Substitutions in a minibinder against a DUF222 domain-containing protein

The target was a DUF222 domain-containing protein from Nocardioidaceae.

Target sequence: MRFTEHEMTVAVAAVAQQAFETLPGFMRRKVGASTWAELPKMDRYRLLSASSKLLIPGLTALPERPTVGATPEFSADEYAEAAETALRERVDRAEPGAWDATSDRKRRKQVEAAAVTLRAAVEAMPHRQDPDALIVPDHL

Starting binder sequence: MSEELLEIVVEFVVEILEEDGGDEEFLEEVIESSDDEDEKRAAAIMLLLVRARRSGDREQFRAALRLMRYWHEKRRRQ

Modelled complex:
């Protein structure tokens, strides 16, 4: 799926925020922020940058879907397939053949967790604007 | 949450702790003084991460990340 830069930025920020806010409170206080909004701008950028490198390959691997006035919808199998594509690429880039060498149980666990994260990213996106879908009042 | 996203967030915190200095003393104080056993356990795992990163022991760092993932998953079930 080709998302706009804005859609991807919103999605990554939402997922990064959720991940940061699952940390224990003592950790968040030590980094100087009880919430995502309290993080210094440079620290938010560091986390967003790392999160983007992780998430964008999966978002790109989702099938192209024409969507009008709503967030695009994908099946559980479509999320799983995109998640596996991104995992395989990342794992094999570090060590060729490593994804296929991973046990089936571990691969399924990793794909399931990555698919949940990828779905959360897509669901956080703003509604897609389709100029052709603008509603004009009927004057009849 | 994906395993990789949790690792990114944990590593982000470890990096900030290193930049601030006194990271081991901070974590040791949480381990000793907190009245929340889950918090104590998380701080102990964070201390392992900080020590492994400082020593350059990549295998120990990955092992500590697996413990953090297990701890996080177990909290979700409570």
């Amino acid at each position: 799926m080709r998302f706009t830069e804005h859609e991807m930025t919103v999605a990554v920020a939402a997922v990064a925020q959720q991940a940061f806010e699952t940390l224990p409170g003592f950790m968040r206080r030590k980094v100087g922020a009880s919430t995502w909004a309290e993080l210094p701008k440079m620290d938010r950028y560091r986390l967003l940058s790392a999160s983007s490198k992780l998430l964008i390959p999966g978002l790109t691997a989702l099938p192209e879907r024409p969507t009008v006035g709503a967030t695009p919808e994908f099946s559980a199998d479509e999320y799983a397939e995109a998640a596996e594509t991104a995992l395989r690429e990342r794992v094999d880039r570090a060590e060729p053949g490593a994804w296929d060498a991973t046990s089936d149980r571990k691969r399924r666990k990793q794909v399931e967790a990555a698919a949940v994260t990828l779905r959360a990213a897509v669901e956080a996106m703003p509604h897609r604007q389709d100029p052709d879908a603008l509603i004009v009042p009927d004057h009849l | 949450m994906s395993e990789e996203l949790l690792e990114i967030v944990v590593e982000f915190v470890v990096e900030i702790l290193e930049e601030d200095g006194g990271d081991e003393e901070f974590l040791e104080e949480v381990i000793e003084s907190s009245d929340d056993e889950d918090e104590k356990r998380a701080a102990a795992i964070m201390l392992l991460l900080v020590r492994a990163r400082r020593s350059g022991d990549r295998e120990q760092f990955r092992a500590a990340l697996r413990l953090m993932r297990y701890w996080h998953e177990k909290r979700r079930r409570q």

All structures and binding outcomes described here were predicted by a model rather than measured.

The first variant, E11D in the binder's first helix, raised computed binding and became the running best. Neither acidic side chain kept a contact with the target, so any effect was probably indirect. Binder L27, A42 and H72 gained contacts with target F26, P24 and T22, respectively, while binder F12 left target F20 and binder E19 lost its salt bridge to target R46.

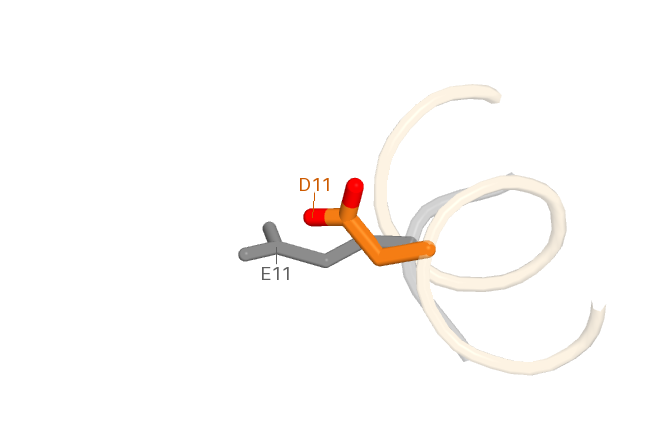
E11D, with the old side chain gray and the new one orange; target residues, blue in close-ups, are too distant to be drawn here. The close-ups each come from a single predicted structure, whose polar contacts are dashed; some don't hold up in repeat predictions, and the text doesn't count them.

S2W, in the binder's N-terminal loop, was disfavored by the calculation. A backbone hydrogen bond to target T117 was lost, and the tryptophan lay against target Q18 and A19. Binder M1 moved from target A19 and T22 to L55, A114 and T117, suggesting that the bulky ring had displaced it.

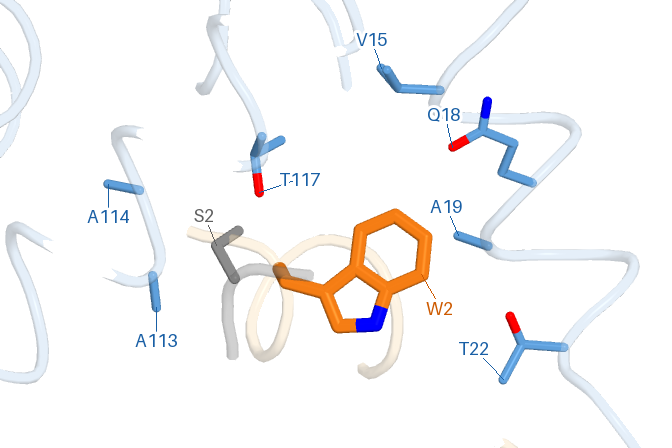
S2W with target Q18, A19, T22, A114 and T117.

R76Q, in the fourth helix, left computed binding about the same and was not kept. Neither residue touched the target consistently, although binder H72 gained a hydrogen bond to the backbone of target T22.

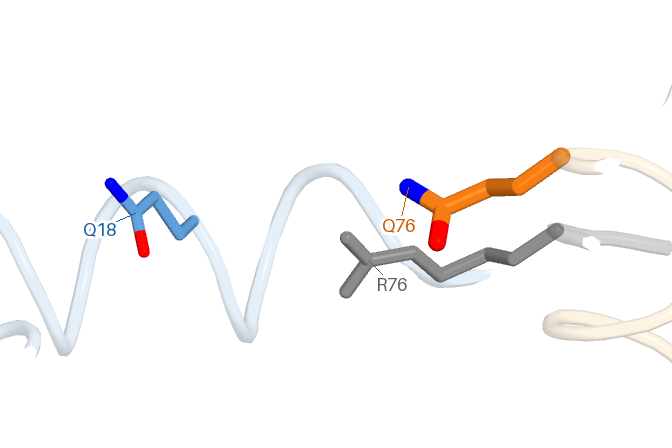
R76Q with target Q18.

I8H, in the first helix, was predicted to destabilize the complex. Histidine met the same target residues as isoleucine, A50 and L54, but its polar ring was probably a poorer match for that nonpolar surface.

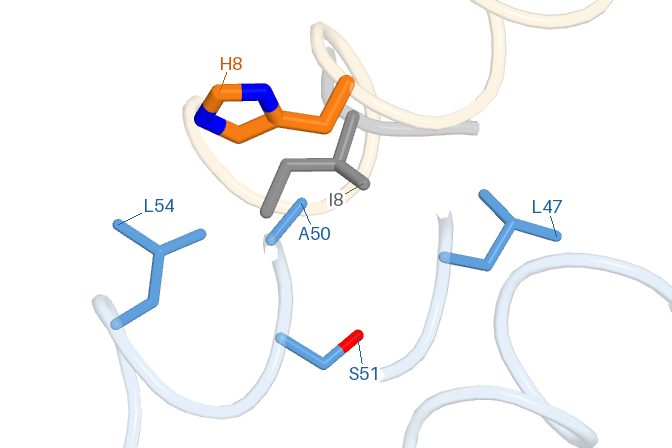
I8H with target L47, A50, S51 and L54.

With E4Q, near the start of the first helix, computed binding went down. The glutamate had rested against target L54 and R90 and formed a salt bridge with the arginine. The neutral glutamine touched target L54 and L87 but left R90, which suggested that the negative charge mattered.

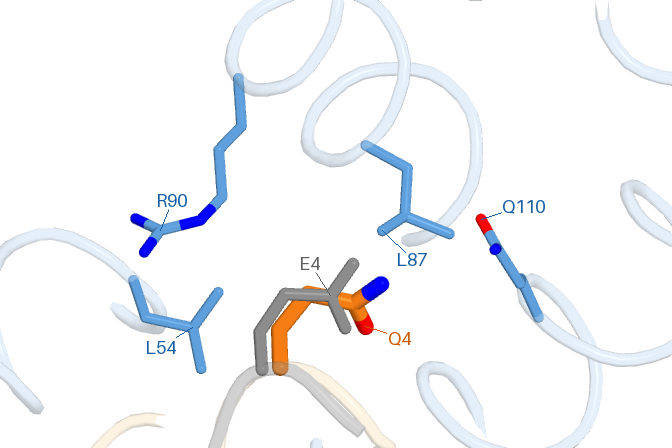
E4Q with target L54, L87 and R90.

A43R, in the third helix, made the design less likely to bind, by the model. The small alanine had sat against target F26. Arginine gave up that contact and brought its positive charge near target K30, so both lost packing and repulsion may have contributed.

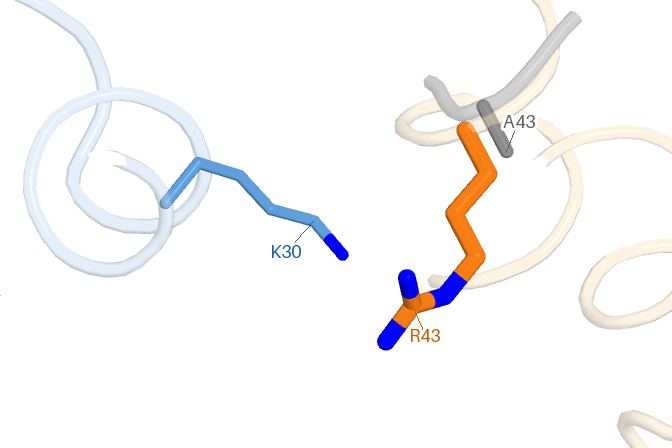
A43R with target K30, the old binder overlaid on the new pose.

The calculation disfavored D20N, in the first helix. The aspartate had no lasting target contact, and the asparagine only grazed target K30. Removing a negative charge near that lysine may have weakened a longer-range attraction, but the contacts alone did not explain the result.

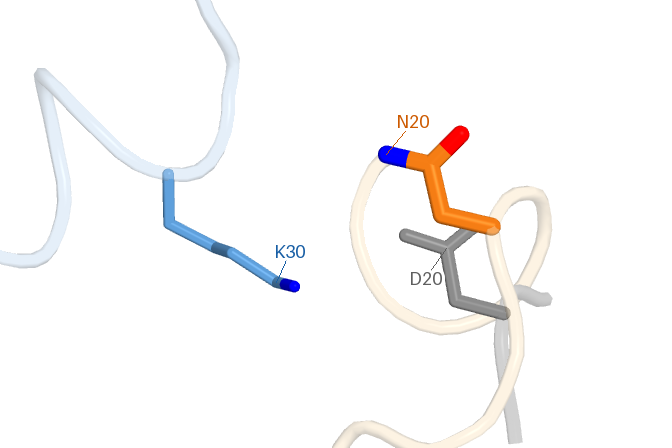
D20N with target K30.

I8Y lowered computed binding. Tyrosine kept the contact with target A50 but exchanged L54 for L47, while binder M1 lost target T22 and binder L5 lost target V15. Taken with I8H, this suggested that a branched aliphatic side chain fitted here better than a ring with polar atoms.

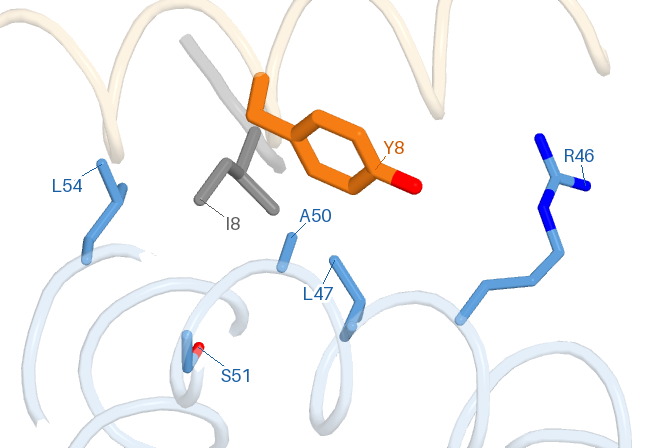
I8Y with target L47, A50 and L54.

E15D, in the first helix, was predicted to stabilize the complex and joined E11D in the running best. The glutamate had formed a salt bridge with target R46, whereas the shorter aspartate had no persistent target partner. The contacts did not account for the gain, though exposed salt bridges often contribute little because water competes for both charges.

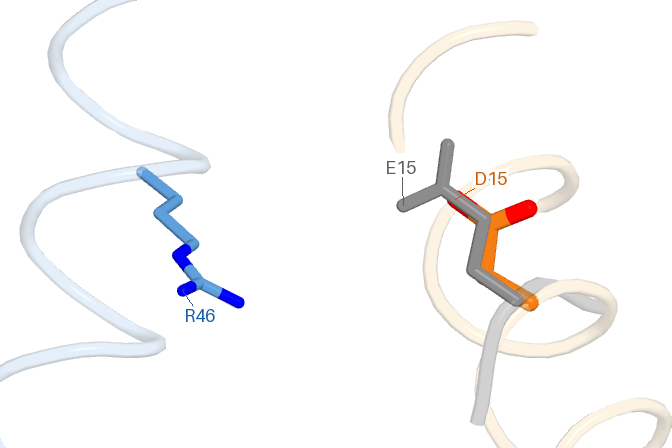
E15D with target R46.

E4P sent computed binding down. Proline still touched target L54 and R90 but could not form the salt bridge, consistent with the charge preference inferred from E4Q. Its rigid backbone may also have shifted the binder: binder V9 lost target F20, binder V13 lost target V31, and binder R66 approached the similarly charged target K106.

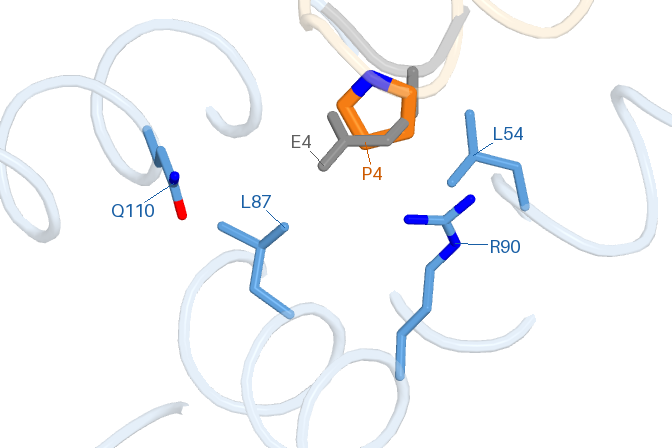
E4P with target L54, L87 and R90.

S2D was favored by the calculation and was carried forward with E11D and E15D. Aspartate preserved the backbone hydrogen bond to target T117, added one between its own backbone and that of target A113, and settled against target A114 and T117. Unlike tryptophan, this small polar residue appeared to anchor the loop more closely in its existing site.

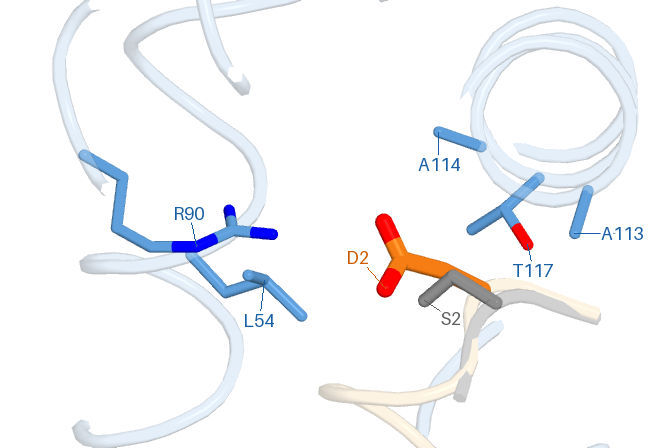
S2D with target A113, A114 and T117.

L5M, in the first helix, was predicted to destabilize the complex severely. Methionine retained leucine's contacts with target V15, A19 and L54 and also reached S51. However, binder D2 lost its hydrogen bond with target A113 and its packing against target T117. The longer side chain may have nudged the neighboring loop out of place.

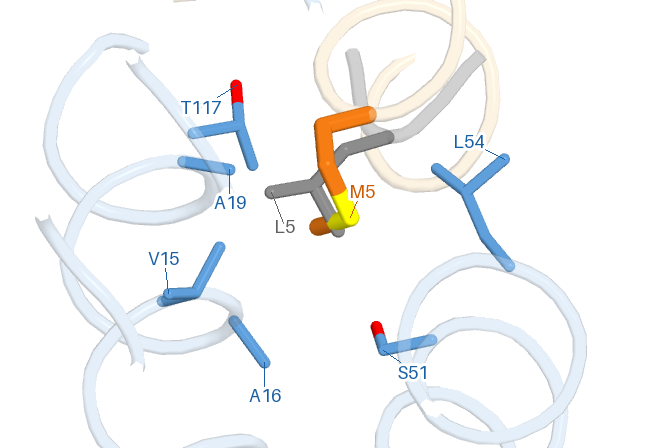
L5M with target V15, A19, S51, L54 and T117.

With M1V, at the binder's N-terminus, the design was less likely to bind, by the model. Valine touched target A19 and T22 as methionine had, but the hydrogen bond between binder D2 and target A113 disappeared. A short, branched residue perhaps could not reach that surface without pulling on the loop.

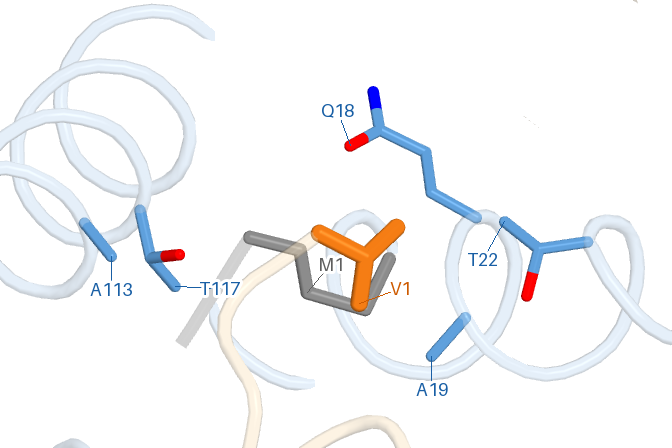
M1V with target A19, T22 and A113.

E4Q, tried again with D2 and D15 in place, drove computed binding sharply down. In this running best, E4 touched target L54 and R90 without a steady salt bridge. Glutamine kept both contacts, reached target L87 and hydrogen-bonded to R90, yet binder D2 lost its hydrogen bonds with target A113 and T117. The acid may have helped position the loop even without a persistent ion pair.

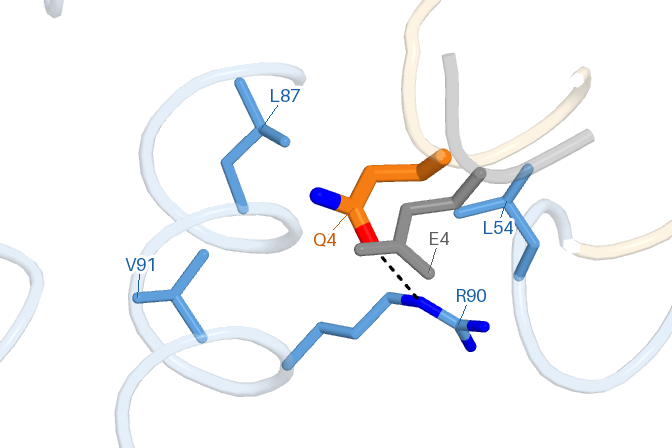
E4Q with target L54, L87, R90 and V91.

The calculation strongly disfavored M1T. Threonine held on to target A19 but not T22, and binder D2 lost both its hydrogen bond with target A113 and its contact with A114. As with valine, a short, branched side chain seemed to unsettle the loop, and the polar hydroxyl may have added to the cost.

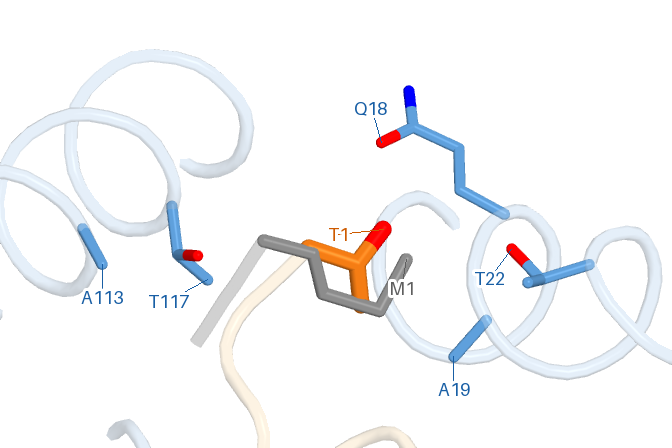
M1T with target A19, T22 and A113.

M46I, in the third helix, made the design much less likely to bind, by the model. Isoleucine kept methionine's contact with target M27 and added target F26, but binder M68 left target P24 and the hydrogen bond between binder D2 and target A113 was lost. Branching near the backbone may have altered how the whole binder sat.

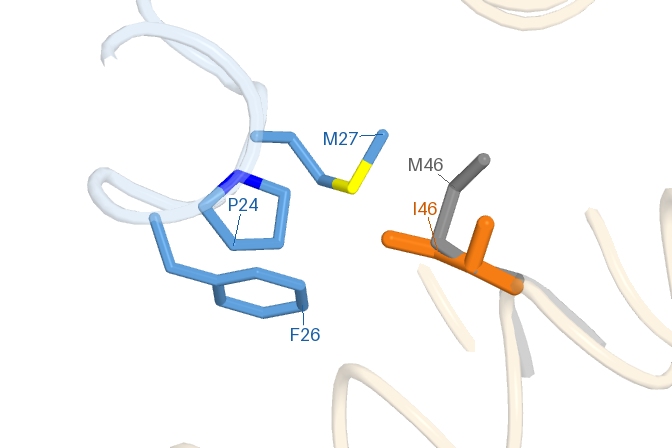
M46I with target P24, F26 and M27.

Computed binding fell with V9I, in the first helix. Isoleucine added target L47 to valine's partners A19, F20 and L23. Meanwhile, binder F12 lost target F20 and binder V13 lost target M27, suggesting that the extra carbon crowded an already filled site.

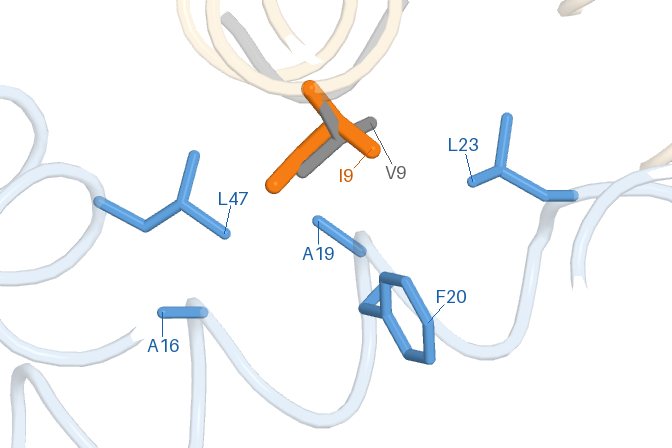
V9I with target A19, F20, L23 and L47.

The best design overall combined E11D, E15D and S2D. Its computed binding was far above that of the starting design, and its interface was predicted with confidence.

Final binder sequence: MDEELLEIVVDFVVDILEEDGGDEEFLEEVIESSDDEDEKRAAAIMLLLVRARRSGDREQFRAALRLMRYWHEKRRRQ

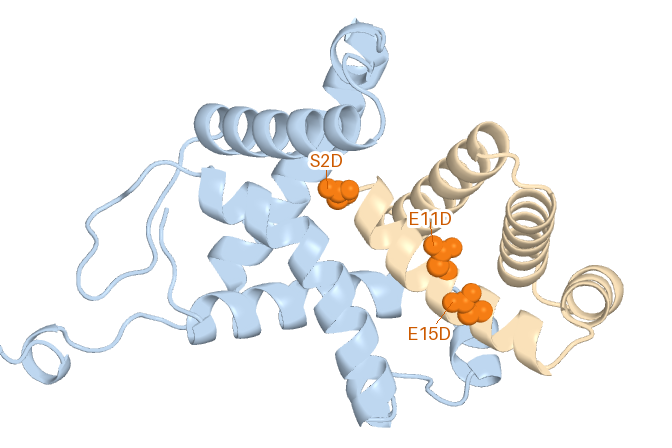
The final complex, with the target pale blue, the binder pale orange and the side chains changed by S2D, E11D and E15D as orange spheres.

Overall, the predictions favored a binder whose first helix laid a nonpolar face (L5, I8, V9, F12, V13, I16 and L17) across a target surface that included A19, F20, L23, M27, V31, L47 and L54. Fit appeared to matter more than reach: leucine was preferred to methionine at position 5, isoleucine to histidine or tyrosine at 8, and valine to isoleucine at 9. Binder F26, L27, V30, A42, A43, M46, M68 and W71 covered the patch formed by target P24, F26 and M27, where the model preferred a small alanine at 43 and a flexible methionine at 46.

At the binder's N-terminus, the predictions favored a long, unbranched methionine at position 1, an aspartate at 2 with backbone hydrogen bonds to target A113 and T117, and a glutamate at 4 near target R90. Aspartate was preferred at 11 and 15, and salt bridges to target R46 appeared dispensable. The changes to avoid, by the model, were a bulky ring at 2, loss of the negative charge at 4 or 20, a positive charge beside target K30, and extra local contacts that came at the expense of the loop's hydrogen bonds or of neighboring packing.